Minibinder design against a Sciscionella DUF2505 domain-containing protein

The starting design is an 87-residue minibinder that meets its target, a DUF2505 domain-containing protein from Sciscionella, with three helices.

Target: MARSIEHRTTFSADAKTVHDALVDKQFINAKLAKLGGPHAQLTEHRVDAAATRIHTKHGIPAQKLPGPVRALLGGDLTIVRTEEWRADGDGYRGEISVTVPNAPGALTGTSRITGAQGSSTQELRGEIKVSIPVVGSKVEESVSGHIIKLLDNEAAFLAEWLGSGE

Starting design: DDDDDYSIKLFAFMVLLKVVLSAFKAASKAIKSSKNKKTLEKKMNDLGDIFVDIGDAYLEDDEDEVEDLLEELEDAVEEILEIVENN

In silico complex, binder last:
């Protein structure tokens, strides 16, 4: 069963300014350095006439975990985030995915940026699905709370970036 | 800085998510063919509760509780893997 996520932020900048910052390599790398963890990487940034595509990969430092737990992890400790942004009417629409490779969990969602004349709103609507009988819904609910907190932090960082003379 | 601390905690929690999902995948596979179905379902539910409690402890910035719960998580994962191995 999937868990719905909704997140909404208002910015003191128009939709184009917000979108252009969100897809800017300099902004993305600054966000990764502050919020993406010690091994975050921008692995794809591709602009064409139809869309901007962004892939990031997030490594996870094992030294924060007890040795036996680290031994059980084995393999690749990565999370993959993808974003695809397009113009959509007078605003912008982003398709967003977060996956943990080789694990039964994913976040998918659509983000929209609308507004004009020095003000805009970004609204994400998505879902978290953990495809495990019995326990998936409690895990989905817990993860959704952490995702909302991350989205709050990312929105605050963008607001700071826009206010610092972008 | 509180924002930097939370980002580190979020990544630790996401690593634990991978551990938990891997144990769930192994248990779910074993359940399909197992005489231990009831026991595995209980252990999966217990592991899920520990994971949720770790997330709550991170949000409350309770490092001592996180350390205690990580020990419980480790034990719960090991119990599941032993049952799967002996299946």

Helix 1 supplies most of the interface, laying mainly hydrophobic side chains against target I60, L65, L73, I79 and V143. Helix 2 meets the target from K138 to H146, and helix 3 rests against target P68, V69 and L72. All structures here are computed models, and the binding outcomes are predictions drawn from them, not measurements.

1. The candidate changes V to Q at position 19. Binding-wise, it is predicted to be severely impaired. Binder V19 sits against target V69 and L73, whereas the Q19 variant cannot be placed on the target reliably. A polar amide probably suits this hydrophobic patch poorly, and V19 stays.

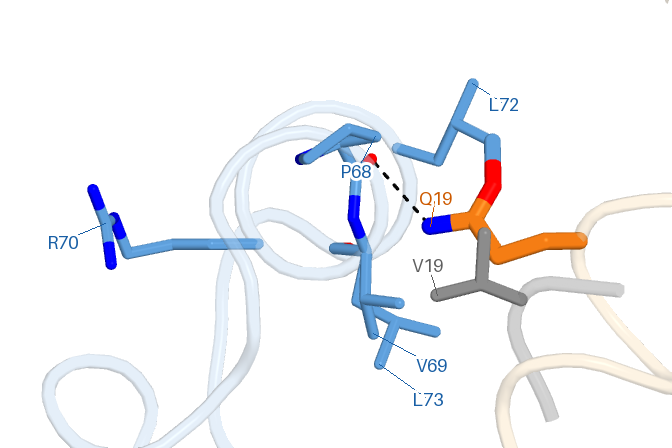
V to Q at position 19, with the old side chain gray, the new one orange, and target residues including V69 and L73 blue. Each close-up shows one of several predicted models, with close polar atoms joined by dashes; the discussion ignores those that don't recur across predictions.

2. The mutation is Y to D at position 6. All told, the variant is expected to bind about as well as the running best. Binder Y6 hydrogen-bonds to target H146 and leans on K149. D6 loses the hydrogen bond but adds a salt bridge to that lysine, plausibly an even trade. The starting design remains the running best.

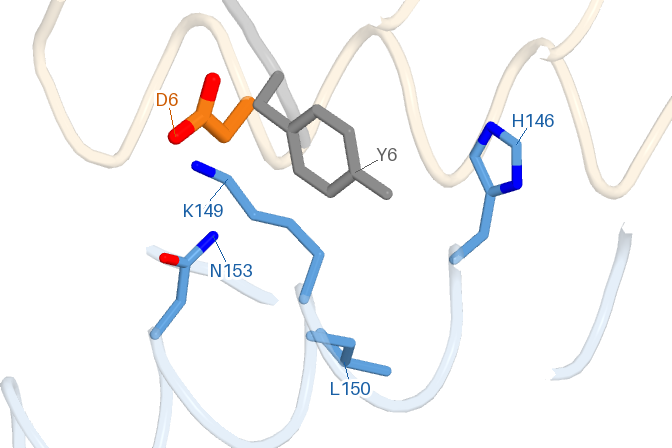
Y to D at position 6, with target H146 and K149.

3. This candidate combines V to I at position 15 with A to V at position 23. The binder bearing both is predicted to engage the target more tightly than the running best does. Binder I15 keeps target I60 and exchanges L65 for the target's L77 and T78. Binder V23 grazes target L72, where alanine has no steady contact, and binder K18 gains a salt bridge to target D76. Fuller hydrophobic packing may help, but neither mutation is tested alone. Both are carried forward.

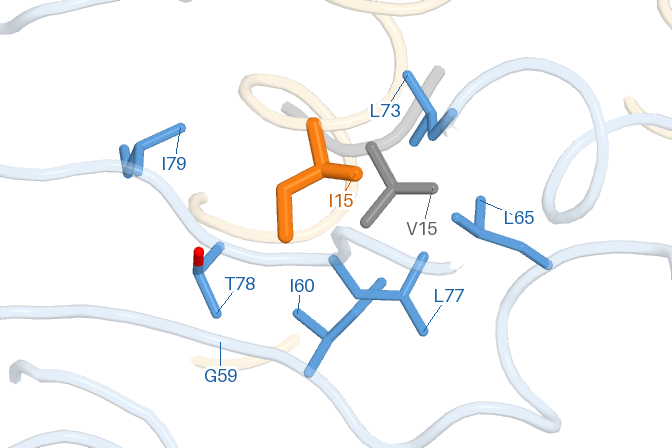
V to I at position 15, with target I60, L77 and T78.

4. F to M at position 13 comes with L to V at position 17. Predicted binding is impaired. Binder F13 touches target V143 and H146, while M13 keeps only the histidine. Binder position 17 moves from target V143 to V139. Both side chains thus leave target V143, which may explain the loss, and neither mutation is kept.

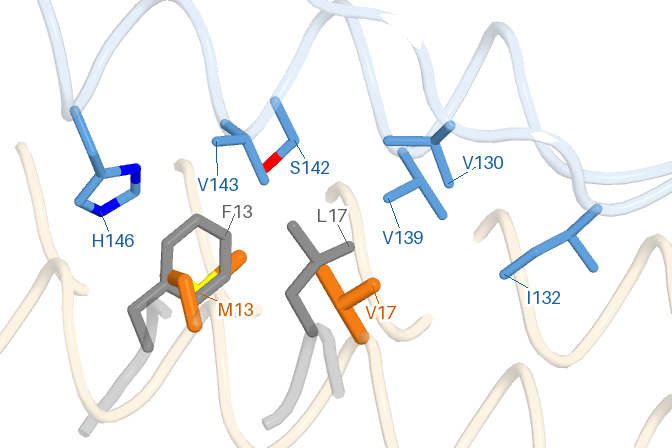
F to M at position 13 and L to V at position 17, with target V139, V143 and H146.

5. The candidate changes Y to E at position 6. All told, it is modeled to bind more weakly. Binder E6 retains tyrosine's contact with target K149 and adds a salt bridge, while binder L10 loses target L150. Aspartate forms the same bridge in the starting design without a penalty, so the local contacts do not explain the drop. Y6 stays.

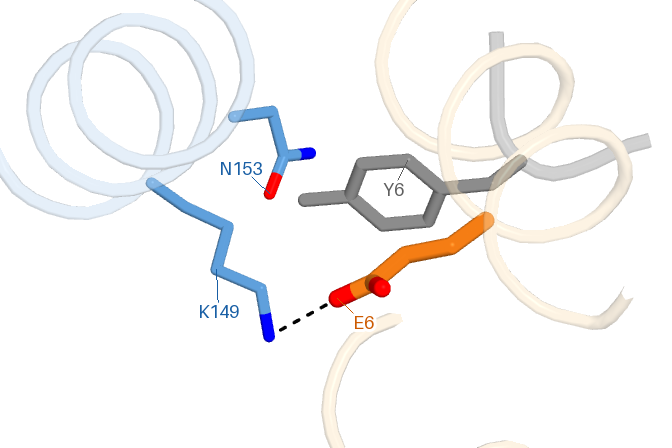
Y to E at position 6, with target K149 and N153.

6. L to V at position 17 now comes alone. This binder is predicted to engage the target far less tightly than the running best does. Binder L17 reaches target V143, but V17 finds no steady partner, probably because it is too short. The milder loss in candidate 4 may reflect valine finding target V139 there. L17 stays.

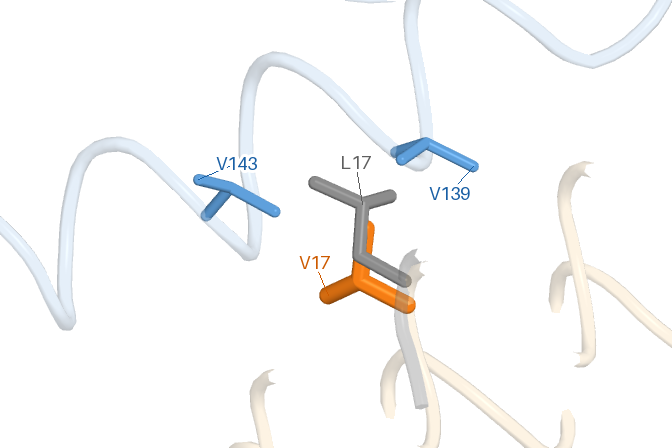
L to V at position 17, with target V139 and V143.

7. The mutation is I to F at position 15. In computed binding, the variant is impaired. Binder F15 keeps isoleucine's contacts with target I60, L77 and T78 and adds H58, G59 and I79, but binder K18 loses its salt bridge to target D76. The bulky ring may disturb its neighbors despite touching more of the target. I15 stays.

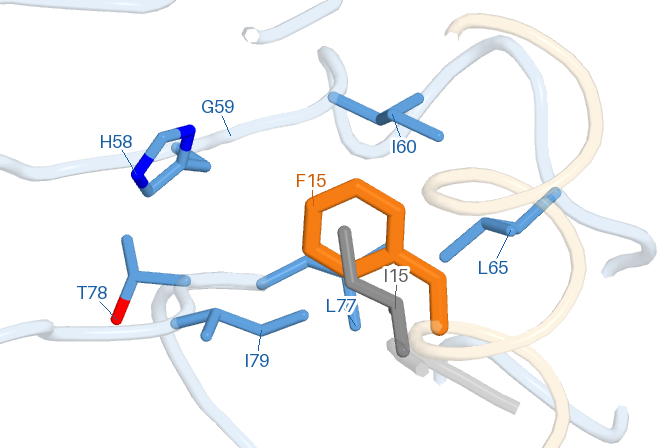
I to F at position 15, with target H58, I60, L77 and I79.

8. The candidate changes F to H at position 11. Overall, it is predicted to bind more strongly. Binder F11 lies against target G36, H58 and I79, while H11 gives up the isoleucine and adds a hydrogen bond to target H58. Binder M14 also gains target L107, and binder F24 gains target V139. A smaller ring that can hydrogen-bond seems to suit this partly polar site. H11 joins I15 and V23 in the running best.

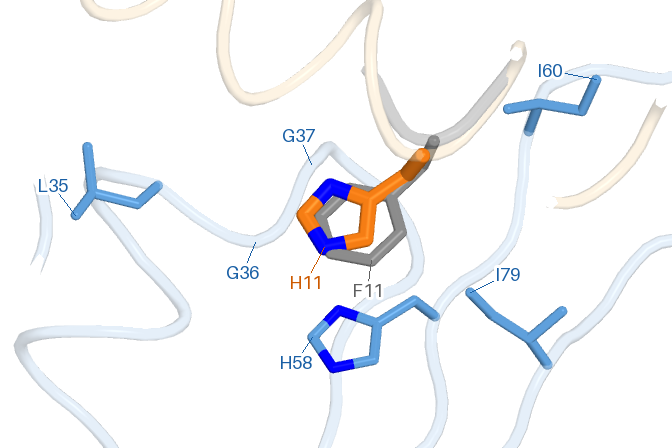
F to H at position 11, with target G36, H58 and I79.

9. The mutation is V to I at position 19. The binder bearing it is expected to engage the target far less tightly than the running best does. Binder V19 touches target V69 and L73, but I19 keeps only the first, and nearby binder L16 loses target L65. Since glutamine also fares badly, this site seems to need valine's small size as well as its hydrophobicity. V19 stays.

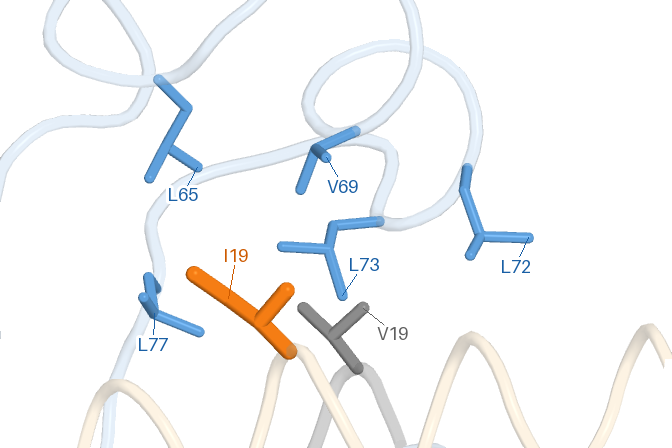
V to I at position 19, with target L65, V69 and L73.

10. The candidate changes F to Y at position 24. Binding-wise, it is predicted to be impaired. Binder F24 nestles among target I132, V135 and V139, and Y24 loses the last of these. The added hydroxyl is probably awkward among nonpolar side chains. F24 stays.

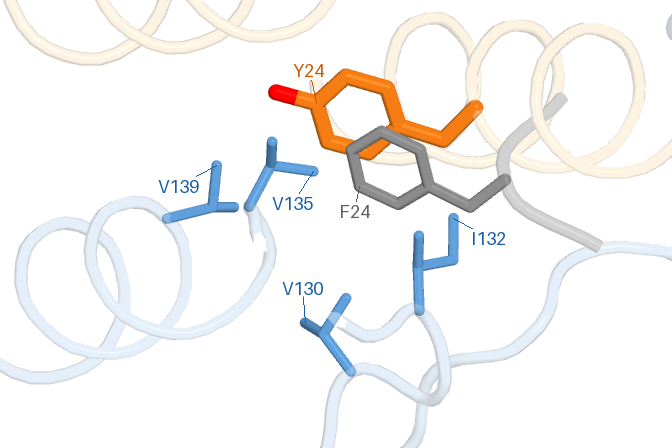
F to Y at position 24, with target I132, V135 and V139.

11. The mutation is K to V at position 18. All told, the variant is computed to bind more weakly. Binder K18 lies along target L73, I79 and P101, hydrogen-bonds to the target backbone at D76 and T78, and forms a salt bridge with D76. V18 offers only nonpolar contact with target L77, I79 and V100, and the binder shifts on the target. Lysine probably acts as a polar anchor, and it stays.

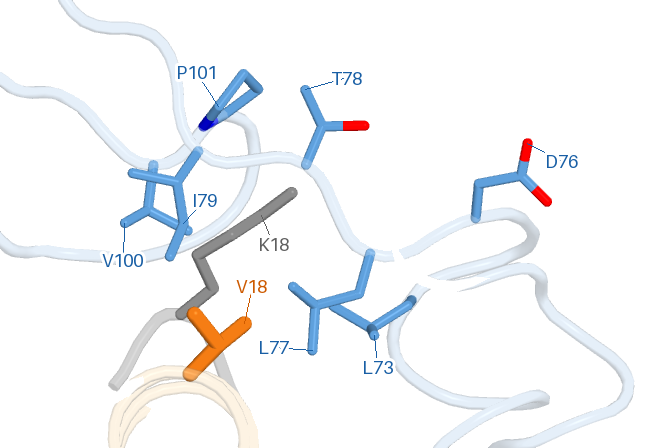
K to V at position 18, with target D76, T78, I79 and V100.

12. L to M at position 10 comes with F to Y at position 24. This binder is predicted to hold the target less tightly than the running best does. Binder M10 keeps leucine's contact with target H146 but not L150, and binder Y24 again misses target V139. Tyrosine is already unfavorable alone, so methionine's share is unclear. Neither is kept.

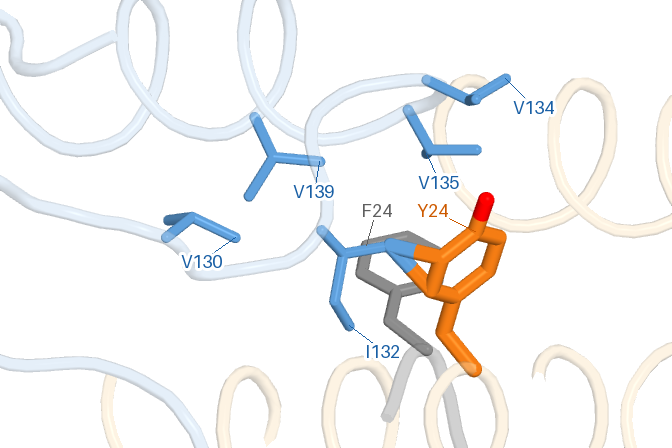
F to Y at position 24, with target I132, V134, V135 and V139.

13. The candidate changes M to Y at position 44, in helix 2. Modeled binding is severely impaired. Binder M44 only brushes target I132 and V135, whereas Y44 presses against both. Meanwhile binder A12, M14 and I15 lose target I60, L107 and T78, respectively. The ring may gain its local contact by unsettling helix 1. M44 stays.

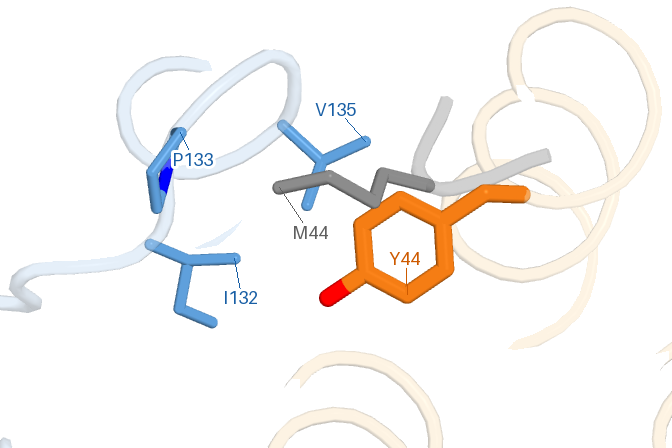
M to Y at position 44, with target I132, P133 and V135.

14. D to E at position 3 comes with F to Y at position 24. On balance, the variant is expected to bind more weakly. Binder D3 skims target N153, and E3 makes a backbone hydrogen bond with it. Binder Y24 once more lacks phenylalanine's contact with target V139. Any benefit from glutamate appears too small to offset tyrosine, and neither is kept.

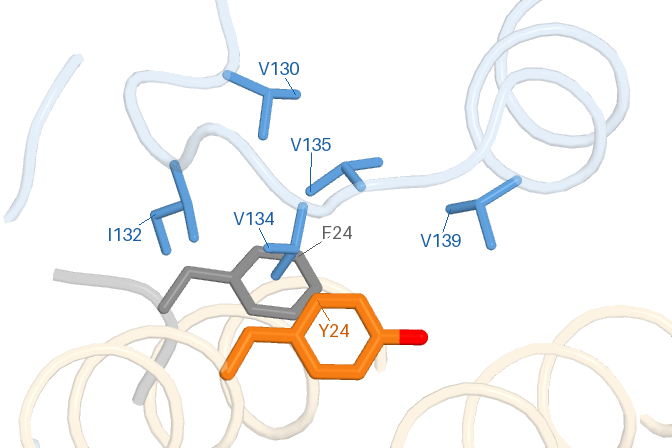
F to Y at position 24, with target V130, I132, V135 and V139.

15. The mutation is H to W at position 11. The binder bearing it is predicted to engage the target less tightly than the running best does. Binder W11 adds contact with target I79 and L150 and hydrogen-bonds to the backbone of target L35, but loses histidine's hydrogen bond to target H58. Phenylalanine lacks that bond too, suggesting that it matters more than ring size. H11 stays.

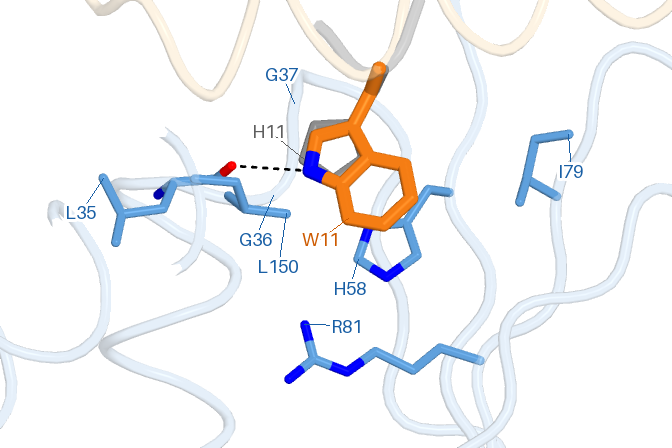
H to W at position 11, with target L35, H58, I79 and L150.

The overall best is candidate 8, which carries F to H at position 11, V to I at position 15 and A to V at position 23. It is predicted to bind far better than the starting design, and its interface is modeled with confidence.

Final design: DDDDDYSIKLHAFMILLKVVLSVFKAASKAIKSSKNKKTLEKKMNDLGDIFVDIGDAYLEDDEDEVEDLLEELEDAVEEILEIVENN

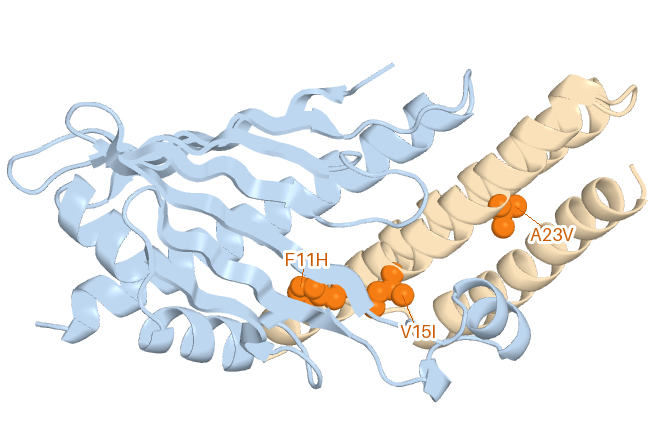
The whole final complex, with the target pale blue, the binder pale orange and the side chains that differ from the start as orange spheres.

The predictions favor a binder whose first helix combines closely fitted hydrophobic side chains with well-placed polar ones. The polar positions are binder H11, bonded to target H58, and binder K18, reaching target D76 and T78. The hydrophobic positions favor leucine at 17 against target V143, valine at 19 against target V69 and L73, and phenylalanine at 24 among target I132, V135 and V139. Binder I15 and V23 are favored as a pair. Helix 2 adds polar contacts with target K138 and helix 3 covers target L72, though no candidate mutates the residues responsible.

The predictions most strongly disfavor glutamine or isoleucine at binder position 19, shortening 17 to valine, and tyrosine at 44. They also argue against tryptophan at 11, phenylalanine at 15, valine at 18 and tyrosine at 24, while position 6 tolerates aspartate in one background but not glutamate in another. A larger side chain that touches more of this target tends to be disfavored when it costs the contacts around it.